# Shaping a nanobody against bacterial acylphosphatase

The target is a bacterial acylphosphatase, a small enzyme that hydrolyses acyl phosphates. The site lies across its helices and their neighbouring loops, and the binder is a 114-residue nanobody.

Target sequence: MTERQRRYFLVAGRVQGVGFRYFTRATACELGLGGFVRNRPDGLVEIEVEGEVVAMGEFEKAVRKGPPGARVETFTTEPRPLAASSPREFTIAV

Starting nanobody: QVQLVESGGGLVQAEGSLRLSCLVSGDVSSIYGMGWYRQAPGKQREFVARILSLGFIEYADSVRGRFTISKDNSKKTLYLQMGSLQPEDTAVYYCRLRDRNLYWGQGTQVTVSS

Structure prediction before any mutation:
């Protein structure tokens, strides 16, 4: 129950300008996860997130659905090595 | 010290309705989210519904369309309106609040008979 993981997500669709990054941060904060979310110049949204495995599963389910007004068309994920120290915050990166 | 007290559970027949309440007492800082989780006998605690900061609302697929989460800030109360209840909804329902810390209520039993 204390197992941790870190993952990268790349999200495509109607995901910029629709509150997606704010929804992502709110979800991560509620679930106690750290990392960041960032709009890419190519219209994609990228997320790197780390925390307990159960919370990570809840996070992925929520982000795949997205907020009202978003449409997630493609959602890819990759594992990442855990950060040297667990991130304490989840930020919207520039 | 934040405390969460659930109420409104009980025994109900299938297709019935219940409304759960969760009274929040104590000093809360910036709330990241509030929600409901449930745990059936022999199962892991599972997500039911939540309201996030900025007002985003999420439901588990199993309850979407049947349950409605809401809150009344003036009464410091979170609600879960449960409709079209089925036996598989039988569980202890827990209120959860995340600010800088995570708080759980003691839970309220919901039992749905067939």
């Amino acid at each position: 129950m204390t197992e941790r993981q870190r993952r990268y997500f790349l999200v495509a669709g109607r995901v910029q300008g629709v509150g997606f990054r704010y929804f992502t941060r709110a979800t991560a904060c509620e679930l106690g996860l750290g990392g960041f979310v960032r709009n890419r110049p190519d219209g994609l949204v990228e997320i790197e997130v780390e925390g307990e495995v159960v919370a990570m599963g809840e996070f992925e389910k929520a982000v795949r659905k997205g907020p009202p007004g978003a449409r997630v068309e493609t959602f890819t994920t990759e594992p990442r090595p855990l950060a040297a120290s667990s991130p304490r915050e989840f930020t919207i990166a520039v | 010290q934040v405390q969460l007290v659930e109420s409104g559970g009980g025994l109900v027949q299938a297709e019935g309705s219940l409304r759960l309440s969760c009274l929040v007492s104590g000093d809360v800082s910036s709330i990241y989210g509030m929600g409901w989780y449930r745990q059936a006998p022999g199962k892991q605690r599972e997500f039911v519904a939540r309201i996030l900061s900025l007002g985003f609302i999420e439901y588990a697929d199993s309850v979407r369309g049947r349950f409605t989460i809401s809150k009344d800030n003036s009464k410091k109360t979170l609600y879960l309106q449960m409709g079209s209840l089925q036996p598989e909804d039988t569980a202890v329902y827990y209120c959860r609040l995340r600010d800088r810390n995570l708080y759980w209520g003691q839970g309220t039993q919901v039992t749905v008979s067939s």

Numbering runs sequentially along each chain, without an antibody scheme. One helical stretch of the target presents Tyr22, Phe23, Ala26, Thr27, Cys29 and Glu30, and another presents Glu58, Ala62 and Lys65, with Pro67 in a loop beyond. All structures here are computed, and every effect on binding is judged from those models rather than measured.

Each round makes one or two swaps in the baseline, the best nanobody so far.

## Round 1: Y32R/R50Y

The binder's Tyr32, in CDR1, rests against target Cys29, and its Arg50, in CDR2, forms a salt bridge with target Glu58. What happens when Y32R/R50Y makes the ring and the charge trade places?

Prediction: The pair is strongly deleterious, and the baseline stays. No reliable binding arrangement emerges. Losing the salt bridge is a plausible cause, but this round cannot separate the swaps.

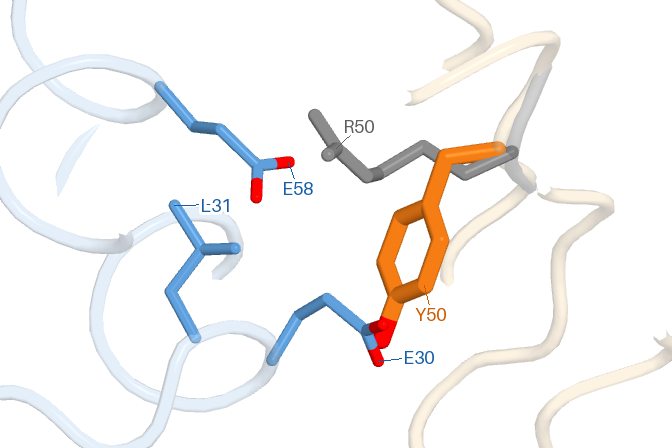
R50Y overlaid on the baseline's pose, with the old side chain gray, the new one orange, and target Glu30, Leu31 and Glu58 blue. Here and below, any dashes link polar atoms that lie close in one sampled model; the text goes by what most predictions agree on, which may be fewer bonds.

## Round 2: Y32I/L54F

The binder's Tyr32 touches target Cys29, while Leu54 in CDR2 lies against target Tyr22. How does Y32I/L54F fare?

Prediction: It comes out behind and is dropped. Ile32 contacts target Cys29 and Glu30, but Phe54 leaves target Tyr22 and only grazes Arg25. That lost packing may be the cost, though either swap could contribute.

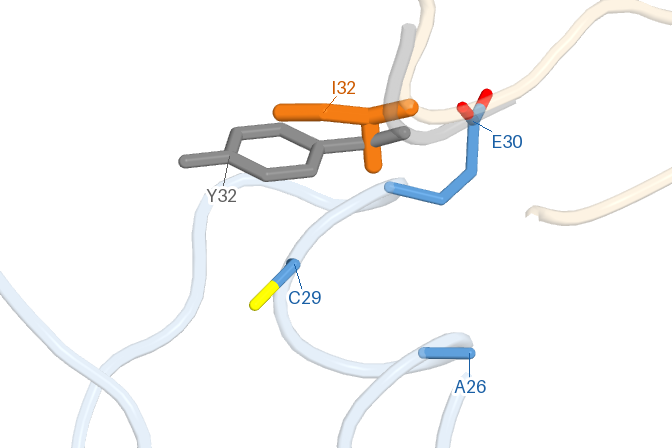
Y32I beside target Ala26, Cys29 and Glu30.

## Round 3: Y32D

Suppose Y32D alone replaces the binder's ring on target Cys29 with a short acid. What follows?

Prediction: The design falls far behind, and Tyr32 stays. The model cannot place this nanobody with confidence. A negative charge near target Glu30 probably brings repulsion, on top of the lost ring contact.

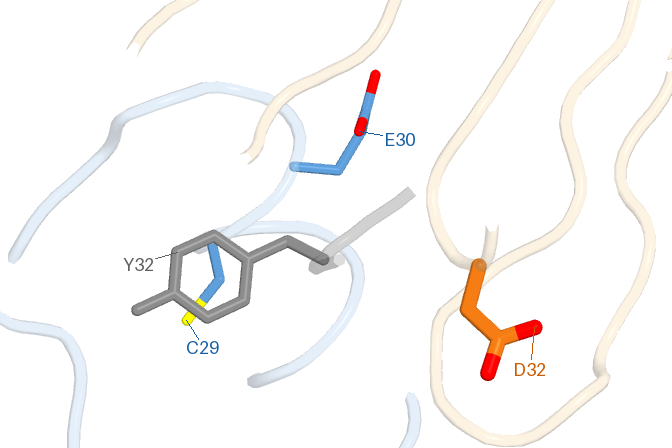
Y32D overlaid on the baseline's pose, near target Cys29 and Glu30.

## Round 4: R96K

In CDR3, Arg96 makes a salt bridge with target Glu30 and a hydrogen bond to its backbone. What does R96K do by offering the same charge in another shape?

Prediction: The swap is beneficial and enters the baseline. Lys96 keeps the salt bridge but gives up the backbone bond. The contacts do not explain the gain, although the smaller charged tip may fit more easily.

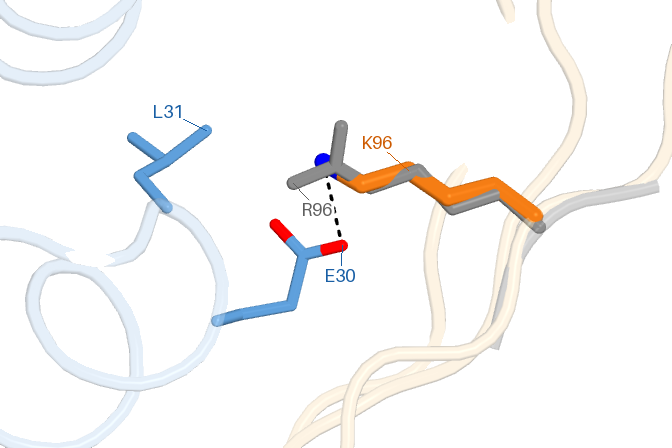
R96K with target Glu30 and Leu31.

## Round 5: L52N/F56L

In CDR2, Leu52 nestles among target Phe23, Ala26, Thr27 and Glu30, while Phe56 meets target Tyr22, Phe23 and Pro67. How does this surface receive the amide and the branched chain of L52N/F56L?

Prediction: The variant lands far behind, with no convincing complex, and is set aside. A polar group may be costly to bury here, and leucine may cover the target's rings less well than phenylalanine.

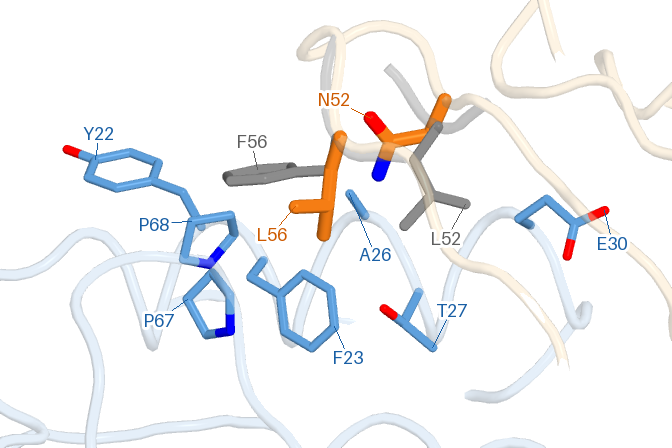
L52N/F56L overlaid on the baseline's pose, with target Tyr22, Phe23, Ala26, Thr27, Glu30 and Pro67.

## Round 6: R50Y/R98K

The binder's Arg50 now bridges target Glu30 and Glu58. Arg98, in CDR3, lies along target Glu30 and hydrogen-bonds to its backbone. Where does R50Y/R98K leave the design?

Prediction: It ends up far behind, so both arginines stay. The binding geometry is too uncertain to read. Tyrosine cannot replace a charge between two acids, which may explain the result, but Lys98 could share the blame.

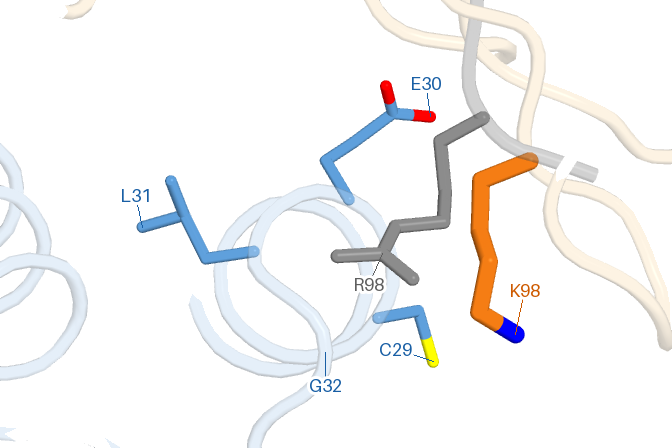
R98K near target Cys29, Glu30, Leu31 and Gly32.

## Round 7: L52D/F56M

The binder's Leu52 covers the target helix from Phe23 to Glu30, and its Phe56 contacts target Tyr22, Phe23 and Pro67. What comes of installing an acid and a flexible nonpolar chain with L52D/F56M?

Prediction: The effect is strongly deleterious, and the baseline holds. No dependable pose is found. Asp52 would bring negative charge onto a largely nonpolar patch beside target Glu30, a likely penalty, and removing the binder's ring may add to it.

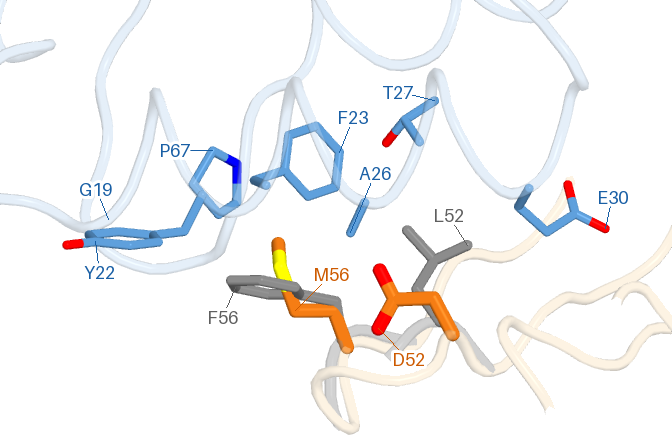
L52D/F56M overlaid on the baseline's pose, with target Tyr22, Phe23, Ala26, Thr27, Glu30 and Pro67.

## Round 8: Y32K

The binder's Tyr32 still leans on target Cys29. What if Y32K puts a long, positively charged chain there?

Prediction: Lysine comes out ahead and is carried forward. Lys32 keeps the contact with target Cys29, presumably through its hydrocarbon stem. No salt bridge appears, but general attraction to nearby target Glu30 would fit both this result and the opposite one for aspartate. Arginine was tried only alongside R50Y, so its own effect is unknown.

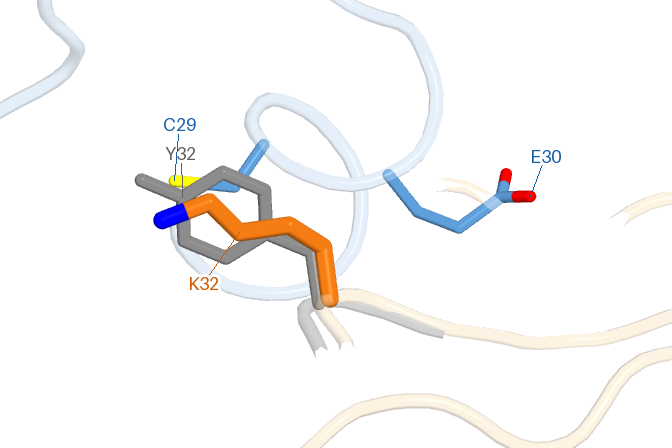
Y32K beside target Cys29 and Glu30.

## Round 9: Y59T

Tyr59, in CDR2, has no consistent contact with the target. Does shrinking it through Y59T matter?

Prediction: The swap is essentially neutral, and the baseline keeps Tyr59. Thr59 gains a backbone hydrogen bond to target Lys65, a reminder that an extra modelled contact need not improve a design.

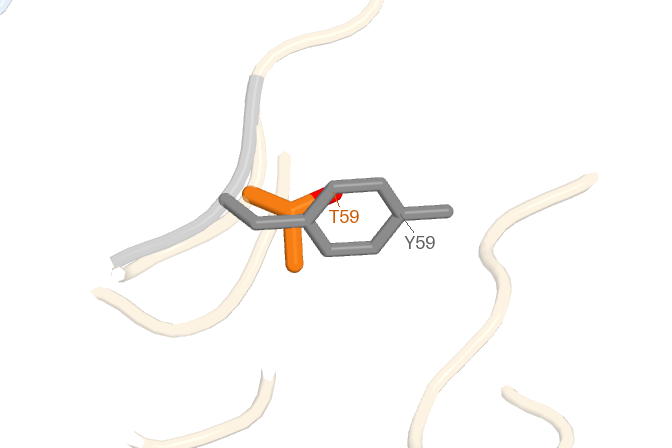
Y59T, with no target residue close enough to be drawn.

## Round 10: K32N/S53L

The binder's Lys32 sits against target Cys29, and Ser53 in CDR2 just brushes target Ala26. What should we expect from K32N/S53L, which removes a charge and adds nonpolar bulk?

Prediction: Together they are strongly deleterious, and neither is kept. The nanobody has no well-defined placement. Asparagine may lack the reach and charge of lysine, or leucine may crowd the target helix.

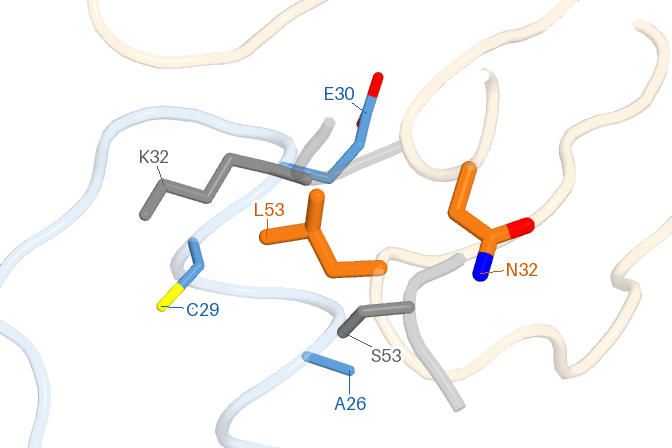
K32N/S53L overlaid on the baseline's pose, with target Ala26, Cys29 and Glu30.

## Round 11: L52I/S53E

The binder's Leu52 contacts target Phe23, Ala26, Thr27 and Glu30, while its neighbour Ser53 skims Ala26. How does L52I/S53E, a shifted branch and a new acid, compare?

Prediction: This pair comes out ahead and becomes the baseline. Ile52 sits against target Ala26, Thr27 and Glu30, and Glu53 forms a salt bridge with target Arg25. The gain could come from that charge pair, from a better nonpolar fit, or from both.

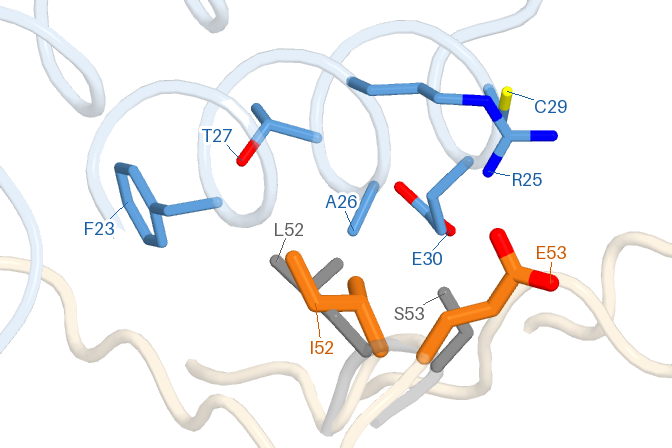
L52I/S53E with target Phe23, Arg25, Ala26, Thr27, Cys29 and Glu30.

## Round 12: E58D/Y59T

The binder's own Glu58, in CDR2, touches target Phe23 and hydrogen-bonds to target Thr27, while its Tyr59 still lacks a steady partner. What happens when E58D/Y59T shortens both?

Prediction: The combination is beneficial, and both swaps are adopted. Asp58 takes new partners, resting on target Ala62 and forming a salt bridge with target Lys65, to which Thr59 makes a backbone hydrogen bond. Since Y59T alone was neutral on an earlier baseline, Asp58 is the likelier contributor, though the two may cooperate.

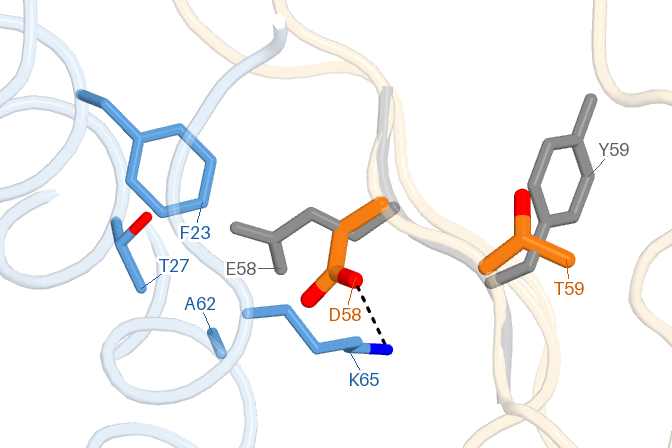
E58D/Y59T with target Phe23, Thr27, Ala62 and Lys65.

## Round 13: E53S/K96M

In this baseline, the binder's Glu53 only grazes target Ala26 and Cys29, and its Lys96 pairs with target Glu30. What is the effect of removing both charges with E53S/K96M?

Prediction: The design drops far behind and is discarded. No credible complex forms in the model. Earlier baselines tolerated Ser53, so suspicion falls mainly on methionine, which cannot make the salt bridge to target Glu30.

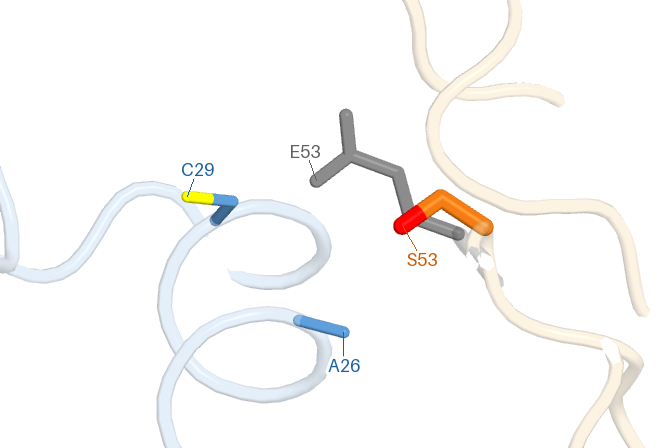
E53S near target Ala26 and Cys29.

## Round 14: R50L

The binder's Arg50 pairs with both Glu30 and Glu58 of the target. How does the nonpolar side chain of R50L do in its place?

Prediction: This single swap is strongly deleterious, so Arg50 remains. The model finds no trustworthy pose. Leucine probably leaves two target acids without their counter-charge, a reading that also fits both rounds containing R50Y.

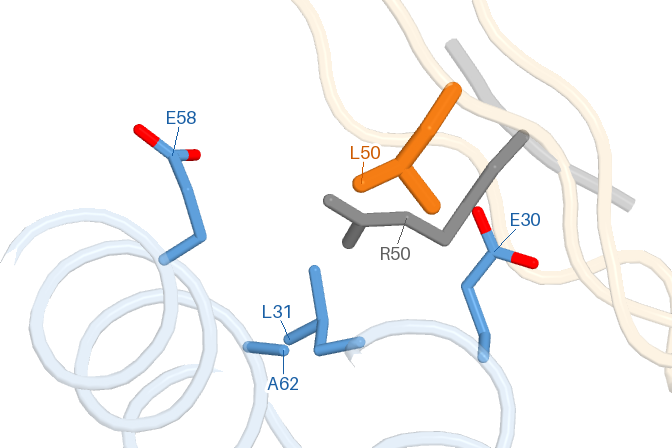
R50L with target Glu30, Leu31, Glu58 and Ala62.

## Round 15: L54F/R98Y

The binder's Leu54 rests on target Tyr22. Its Arg98 lies against target Glu30 and hydrogen-bonds to the backbone of Glu30 and Leu31. What do the two aromatic rings of L54F/R98Y bring?

Prediction: They put the variant far behind, and the baseline is unchanged. Its position on the target becomes uncertain. Tyrosine is unlikely to reproduce arginine's backbone bonds, but L54F also featured in an earlier setback, and neither swap is tested alone.

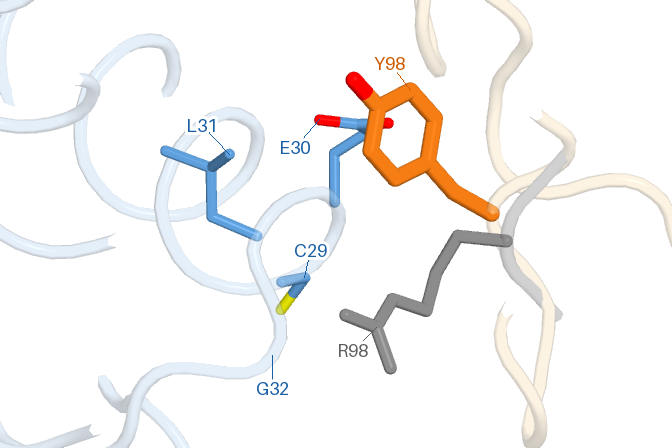
R98Y overlaid on the baseline's pose, with target Cys29, Glu30, Leu31 and Gly32.

## Round 16: I52K

The binder's Ile52 now touches target Phe23, Ala26, Thr27 and Glu30. With both nonpolar groups and an acid nearby, which way does I52K go?

Prediction: Lysine is strongly deleterious here, and Ile52 is retained. No clear binding mode remains. Burying a charge probably costs more than any attraction to target Glu30 repays, in line with the variants carrying asparagine or aspartate at this position.

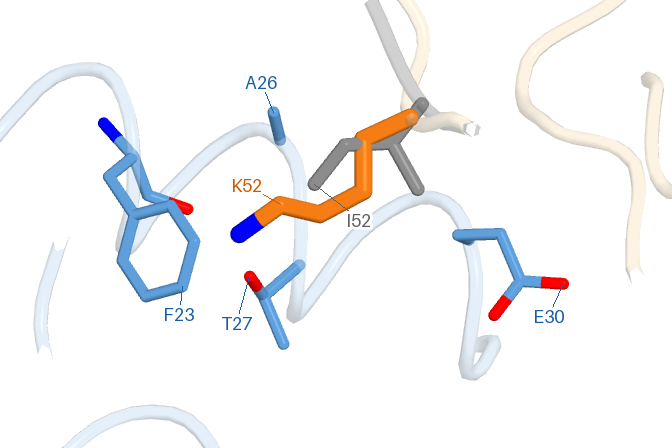
I52K overlaid on the baseline's pose, with target Phe23, Ala26, Thr27 and Glu30.

## What this target wants from a binder

The best design is the baseline from round 12, carrying Y32K/L52I/S53E/E58D/Y59T/R96K. It comes out far ahead of the starting nanobody in the prediction, with a confidently modelled interface.

Final nanobody: QVQLVESGGGLVQAEGSLRLSCLVSGDVSSIKGMGWYRQAPGKQREFVARIIELGFIDTADSVRGRFTISKDNSKKTLYLQMGSLQPEDTAVYYCKLRDRNLYWGQGTQVTVSS

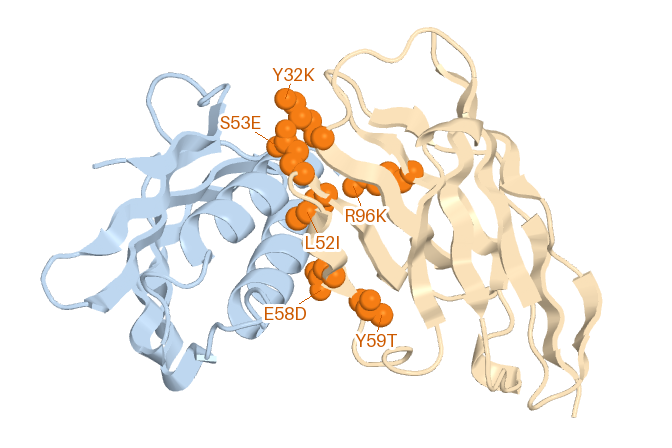
The whole final complex, with the target pale blue, the binder pale orange and the side chains that differ from the start as orange spheres.

The predictions favor positive charge around target Glu30. The binder's Arg50 bridges it and target Glu58, Lys96 does better than arginine as a further partner, and Arg98 holds the adjacent target backbone. Nearby, lysine is the preferred residue among those tried at binder position 32, against target Cys29. Framework Tyr37, never varied, adds a hydrogen bond to target Glu58.

Over target Tyr22, Phe23, Ala26 and Pro67, the models favor nonpolar cover from the binder's Ile52, Leu54 and Phe56. At target Lys65 they favor short acids, with the binder's Asp58 joining the unchanged Asp61. The role of binder Glu53 is less certain, since its salt bridge is absent from the final model.

On the binder, the clearest things to avoid are an acid at position 32, loss of the charge at 50 and a charged side chain at 52. The paired swaps also caution, less directly, against neutralizing Lys96 or replacing Leu54, Phe56 or Arg98.